Scientist: The target is CobW, a cobalamin biosynthesis protein from an unclassified Actinomyces, possibly just one domain of it.

Its sequence is: MEHLRPHDTLLLPGLEHPLAQVLLSLRHDATAALARVHPATTQAWGGPQVHGAWTLDLSSSLPFHPGRLRELVADLAGQGVCARGCFWLPSRPGRVCVWELAGGALTVGDAGTWNDVPLREGQEPGEPRCHLVVTGLGNPGVRDRVRWAFERILLRQDELALAMSWIGADDGLGDWFGDR

The starting minibinder, 93 residues long, is: GVHVATLEDAGLTVALDPDDGVAMISSSDLPYPVFFNYRANRFFRPYEDDDNADKIRLRFVEDDDTIRLIITFDNGDEYTAELDADGDLTLYR

Folding the sequences together gives this model.
Amino acid sequence: MEHLRPHDTLLLPGLEHPLAQVLLSLRHDATAALARVHPATTQAWGGPQVHGAWTLDLSSSLPFHPGRLRELVADLAGQGVCARGCFWLPSRPGRVCVWELAGGALTVGDAGTWNDVPLREGQEPGEPRCHLVVTGLGNPGVRDRVRWAFERILLRQDELALAMSWIGADDGLGDWFGDR
Amino acid sequence: GVHVATLEDAGLTVALDPDDGVAMISSSDLPYPVFFNYRANRFFRPYEDDDNADKIRLRFVEDDDTIRLIITFDNGDEYTAELDADGDLTLYR
């Protein structure tokens, strides 16, 4: 079993592979591990920044605004980063929406209901959230843009009145989740 | 699916998704709709810490084929959103 500690691991692959390729190799094994872990329970791995590597742990209890999410999807995906997590939309508030990004490929999908999310110690059942863990190498402009996009996409409290307008209506994201 | 009912005299609309165990309640007495996870008996986190959640109480009752969400406002007004086995949502005082 491979042990991945940031200061031990990042020193070994630094010359042959960019961090994105190292993350993609770990993604093959980590995809199998993440398939066993519900995306709504993803946590920041907690490793320190080493050789320009960085991690964003982006979270909010507010949902994503559906229109802004579609508009800013490229900014939230960034370039050359890996990401995994979940989000929710006021148009489908009971559904766990998945965000997974590796190798430049974004996967968005539906991972069931918040009530079926496995509980971690100290967590309450059925708590929707937007929570993305994003890892990248260098380029603080990309990191800053991803953070900015996350914050910009979040529904503001003064926009909660809009939530009823999405019930029973097209939220503009049907092509991401399949036919509803 | 999502079921929606409105009681226009009360300015009350309820959307209920029995598959996900979620309700959304819109009322003329609230500044914005609230989301409730009735399986967990909890408002969504942003509303649970919100003064708005203190203006409304929700109680979930389920028997056999019928789901009832009892909605009580601070002024004592009480409403029931009832989803029957045929999938009909009725909202009544």

Where does it sit?

Colleague: Across the target's loops around S61, W88 to G94 and E124 to P128, and a helical stretch around Q157 to W166. All structures and binding outcomes here are computed predictions, with no assay behind them.

Scientist: What does F44I, in a binder loop, do?

Colleague: This mutant is expected to be a much weaker binder. Phenylalanine rests against the target's W88, P93 and P128, while with isoleucine no reliable pose emerges. The ring's broad surface may matter in this background.

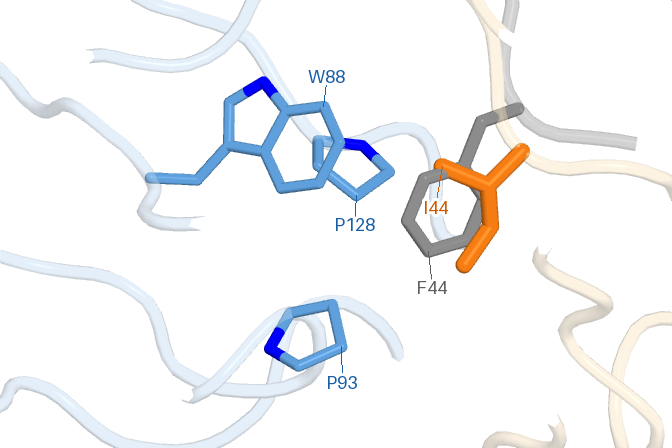
F44I near the target's W88, P93 and P128, with the old side chain gray, the new one orange and target residues blue. In every panel, a dashed line is a polar contact in that particular model; the description keeps to bonds found in a majority of the models.

Scientist: What about V2G with D20E, both in binder loops?

Colleague: The pair underperforms badly in silico and cannot be placed with confidence. V2 only grazes the target's I167, whereas D20 touches G94, forms a salt bridge with R95 and makes a backbone hydrogen bond with N115. Glutamate may be too long there, but neither substitution is isolated.

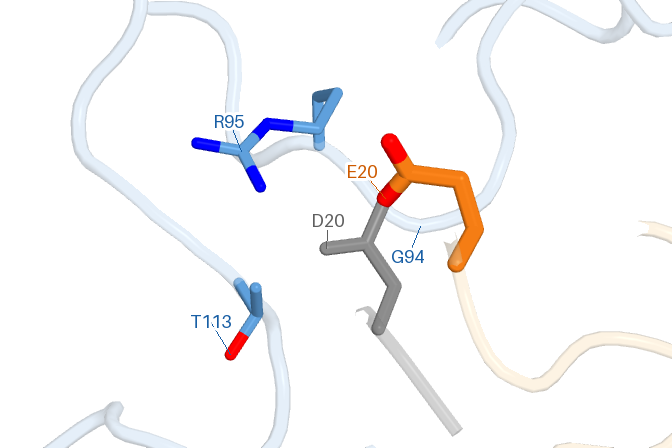
D20E with the target's G94, R95 and T113.

Scientist: And the binder's loop substitution Y47L?

Colleague: It is expected to be a much stronger binder and becomes the working design. Tyrosine contacts only the target's L160, while leucine also meets L62 and Q157. A branched, nonpolar side chain probably nestles better between those target leucines.

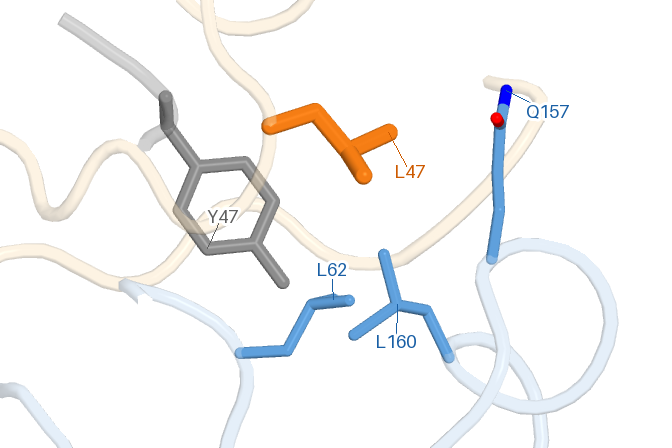
Y47L, with the old binder laid onto the new pose, near the target's L62, Q157 and L160.

Scientist: Suppose we add Y32L in a binder loop and N52G in its first helix.

Colleague: That mutant underperforms by a wide margin in silico. Position 32 trades contact with the target's L160 for A161, and position 52 has no lasting contact either way. The lost ring could be responsible, or glycine could loosen the helix.

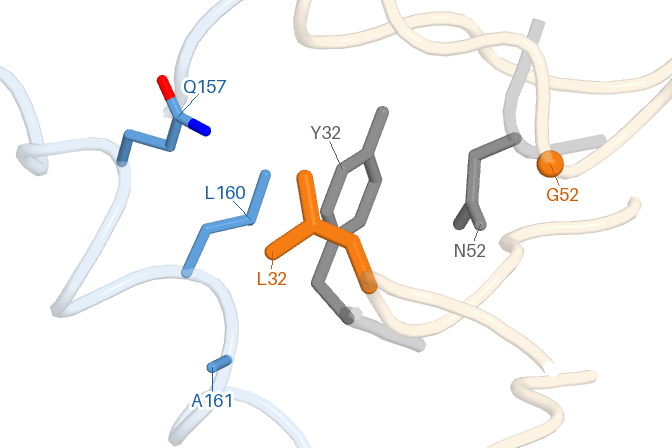
Y32L and N52G, with the target's Q157, L160 and A161.

Scientist: How does F35Y, on the binder's fourth strand, fare together with F44I?

Colleague: It outperforms the working design in silico and replaces it. Y35 keeps the target's W88 and P93, gives up A163, and adds P90 and M164, hydrogen bonding to the backbone of both. I44 holds W88 and P128 but loses P93. The new hydroxyl plausibly anchors the ring, though F35Y is not tested alone. Evidently I44 is tolerated alongside Y35 and L47.

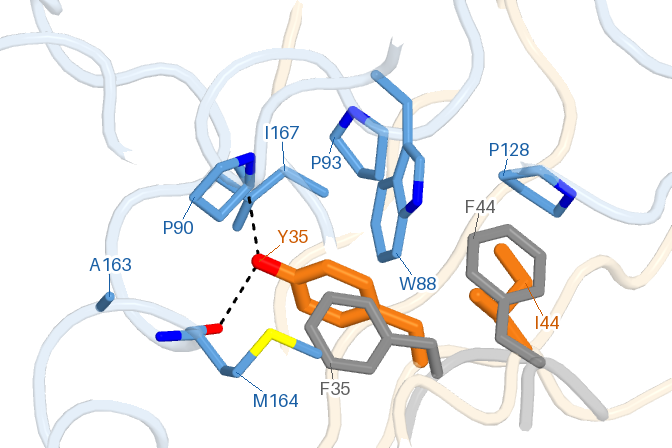
F35Y and F44I among the target's W88, P90, P93, P128, A163, M164 and I167.

Scientist: What happens with Y32L and R45K, both in binder loops?

Colleague: A much weaker binder is expected. Y32 lies against the target's L160 and A161, but leucine merely brushes A161. Position 45 swaps a faint touch on the target's S61 for a backbone hydrogen bond with E127, while the binder's P46 loses its bond to S61. Either substitution could contribute.

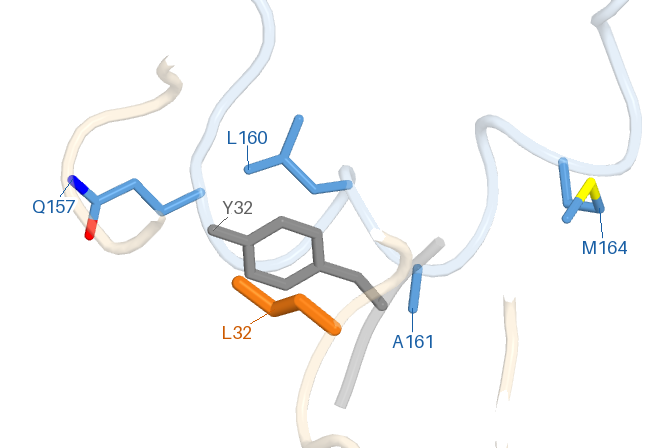
Y32L beside the target's Q157, L160, A161 and M164.

Scientist: And A40R with L47N, also in loops?

Colleague: In silico, this mutant underperforms heavily. Alanine hardly reaches the target's N115 and P125, while arginine contacts both and hydrogen bonds to N115. N47 hydrogen bonds to the target's Q157 but gives up L62 and L160. The added polar bonds probably cannot repay that lost hydrophobic contact.

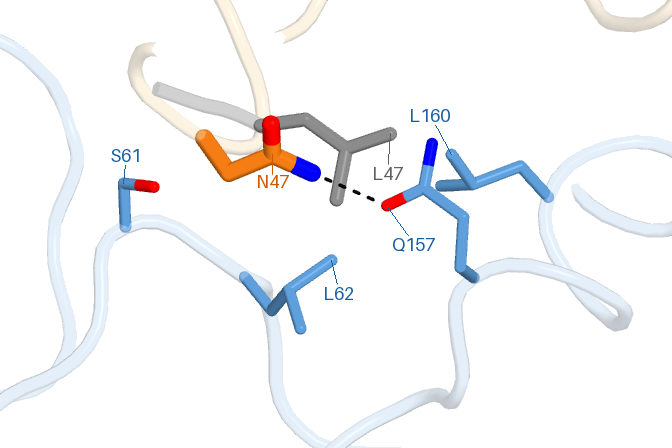
L47N with the target's S61, L62, Q157 and L160.

Scientist: What about Y35K with the loop substitution P46E?

Colleague: It is expected to be a far weaker binder, with no trustworthy pose. Y35's ring and hydroxyl go, as does the proline lying against the target's L160 and M164. Both substitutions put charge on a largely nonpolar surface, a likely poor match.

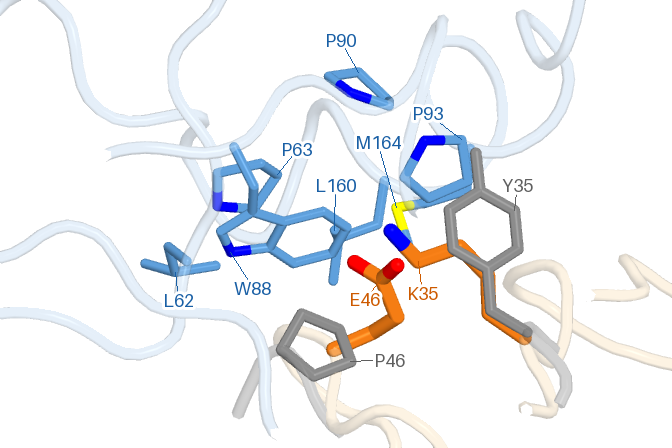
Y35K and P46E, laid onto the earlier pose, near the target's L62, P63, W88, P90, P93, L160 and M164.

Scientist: What does Y32L do alone?

Colleague: It underperforms sharply in silico. Leucine still meets the target's L160 and A161, so its own contacts do not explain the drop. Elsewhere, the binder's P33 loses the target's S165, P46 loses its bond to S61, and L47 loses Q157. Tyrosine may help seat these loops.

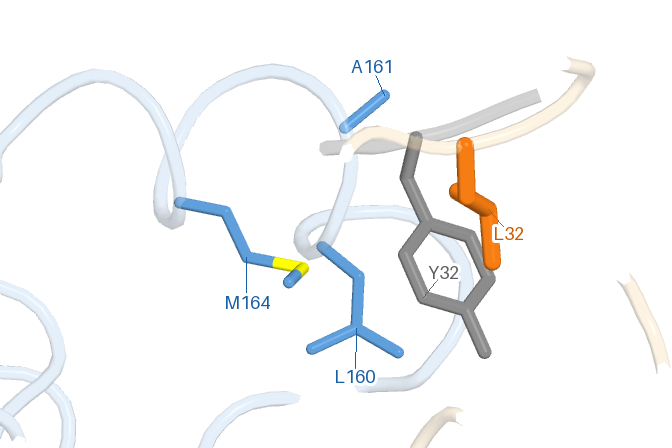
Y32L against the target's L160, A161 and M164.

Scientist: How about D20N with A40K?

Colleague: That mutant is expected to be a much weaker binder, and its placement is uncertain. Asparagine removes the charge that pairs with the target's R95, and lysine adds bulk where alanine skims N115 and P125. The lost salt bridge is a plausible but unisolated cause.

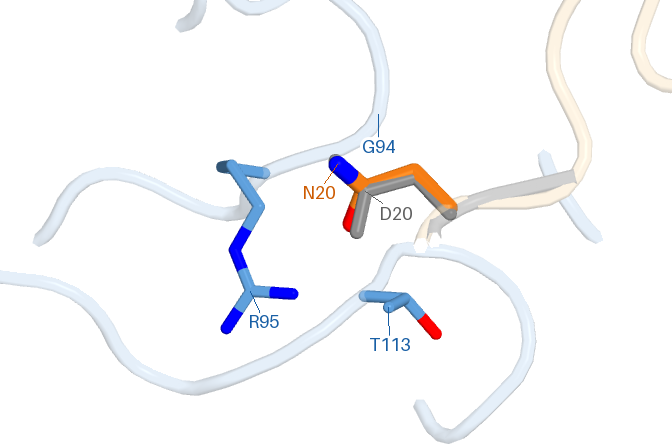
D20N, laid onto the earlier pose, near the target's G94, R95 and T113.

Scientist: And D20R with L47Q?

Colleague: It also underperforms greatly in silico, without a dependable pose. Arginine would bring a like charge to the target's R95, and glutamine a polar group to L62 and L160. Either could disrupt the interface.

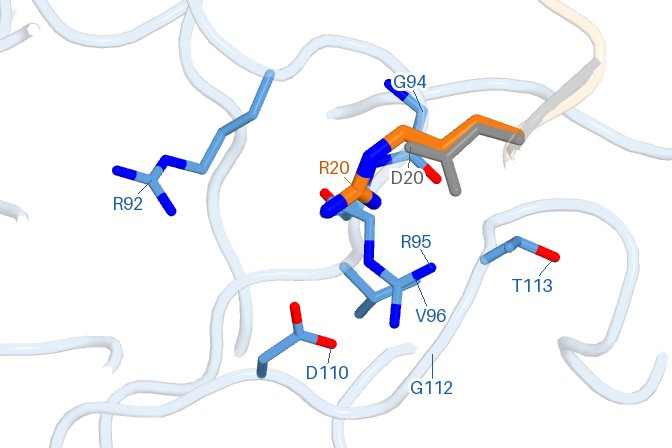
D20R, laid onto the earlier pose, amid the target's R92, G94, R95, V96, D110, G112 and T113.

Scientist: What follows from the binder's loop substitutions R39Q and R45Y?

Colleague: The mutant is expected to be a far weaker binder, and no convincing complex forms. R39 only just reaches the target's N115, and R45 its S61, so those contacts explain little. Removing positive charge near the target's E124 and E127 might matter.

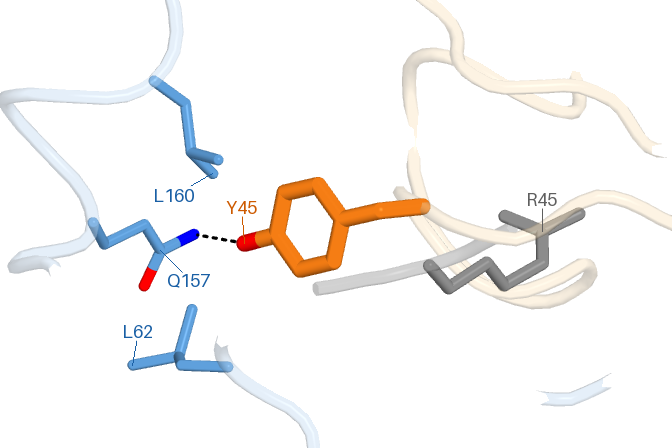
R45Y with the target's L62, Q157 and L160.

Scientist: Suppose we make Y35F and I44K.

Colleague: The pair underperforms severely in silico, and the binder adopts a different pose. F35 now meets the target's P48, A53, T135 and L137, while K44 has no stable partner. Losing the hydroxyl and putting charge beside the target's W88 and P128 may together dislodge it.

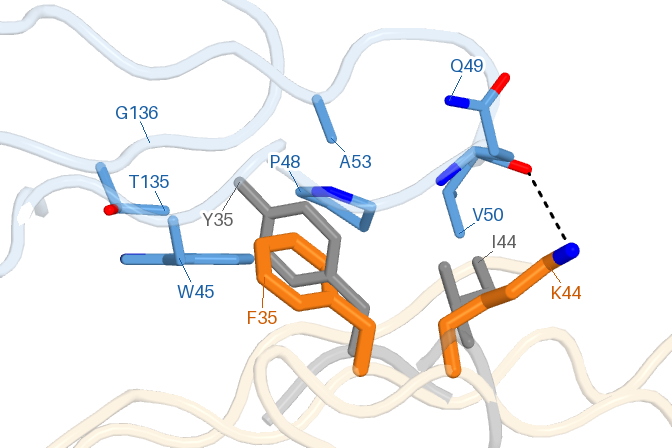
Y35F and I44K, with the old binder laid onto the new pose, near the target's W45, P48, Q49, V50, A53, T135 and G136.

Scientist: What about D88R, on the binder's ninth strand?

Colleague: It is expected to be a weaker binder. Neither side chain makes sustained contact with the target, so the interface offers no explanation.

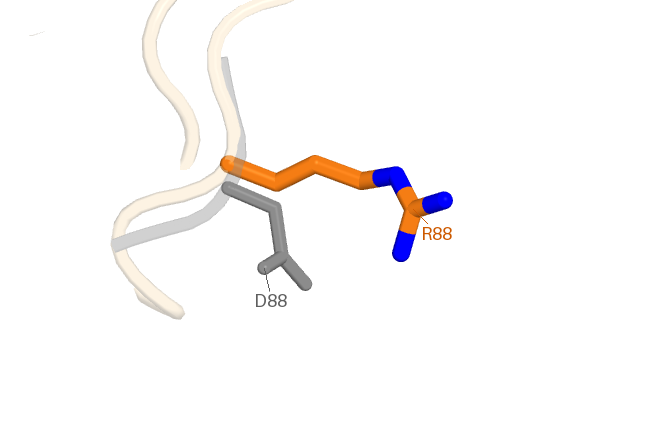
D88R, with no target residue close enough to draw.

Scientist: And V4R on the binder's first strand, with G21D on its third?

Colleague: This mutant outperforms in silico and becomes the working design. Neither old residue engages the target steadily. R4 now hydrogen bonds to the backbone of the target's S165 and I167, while D21 lightly touches N115. The binder's V22 and Y35 also gain contact with I167. Arginine's reach to backbone carbonyls may help, though the credit cannot be separated.

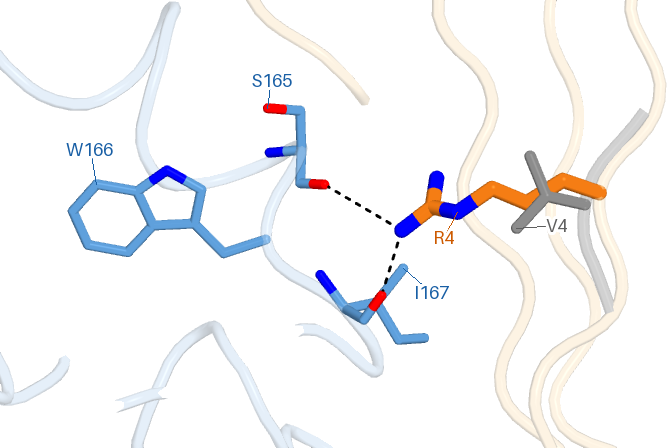
V4R beside the target's S165, W166 and I167.

Scientist: What does Y32A do to the binder?

Colleague: A much weaker binder is expected. Alanine loses the target's L160 and scarcely reaches A161. The binder's P33 again loses S165, and Y35 loses its hydrogen bond to I167. As with leucine, this suggests the tyrosine supports the surrounding interface.

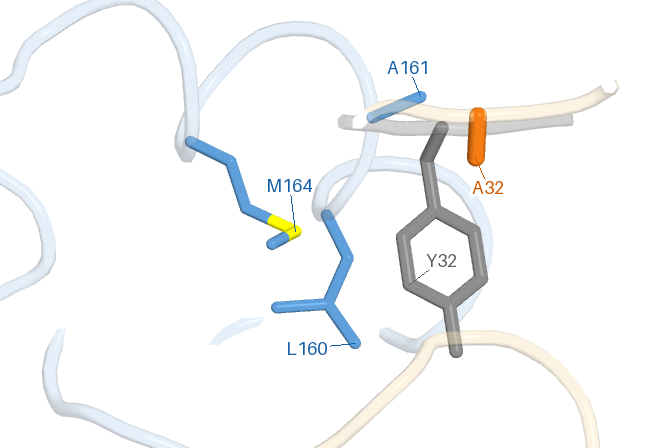
Y32A near the target's L160, A161 and M164.

Scientist: Which design comes out best overall?

Colleague: The one carrying V4R, G21D, F35Y, F44I and Y47L. It is expected to be a much stronger binder than the start, and its predicted interface is confident.

Its sequence is: GVHRATLEDAGLTVALDPDDDVAMISSSDLPYPVYFNYRANRFIRPLEDDDNADKIRLRFVEDDDTIRLIITFDNGDEYTAELDADGDLTLYR

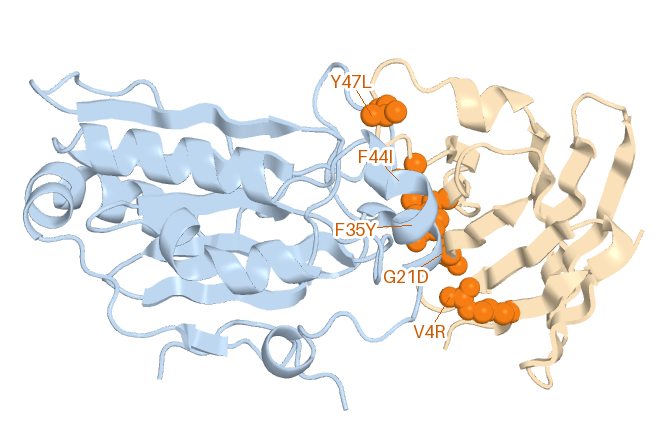
The whole final complex, with the target pale blue, the binder pale orange and side chains that differ from the start as orange spheres.

Scientist: So what does this target want from a binder?

Colleague: The predictions favor a nonpolar core with hydrogen bonds to the target's backbone. The clearest single-substitution evidence supports leucine at binder position 47, between the target's L62 and L160, and tyrosine at 32, against L160 and A161. Evidence from paired substitutions favors tyrosine at 35, by the target's W88, P90 and M164, with proline at 46 and a hydrophobic residue at 44. Isoleucine serves at 44 alongside Y35 and L47, but fares poorly in the starting design.

Around the rim, paired substitutions point to aspartate at binder position 20 for the target's R95, and arginine at 4, accompanied by D21, for the backbone of S165 and I167. The predictions argue against shrinking the binder's Y32, replacing its D20, removing R39 and R45 together, or putting charged or amide side chains into the core at 35, 44, 46 and 47.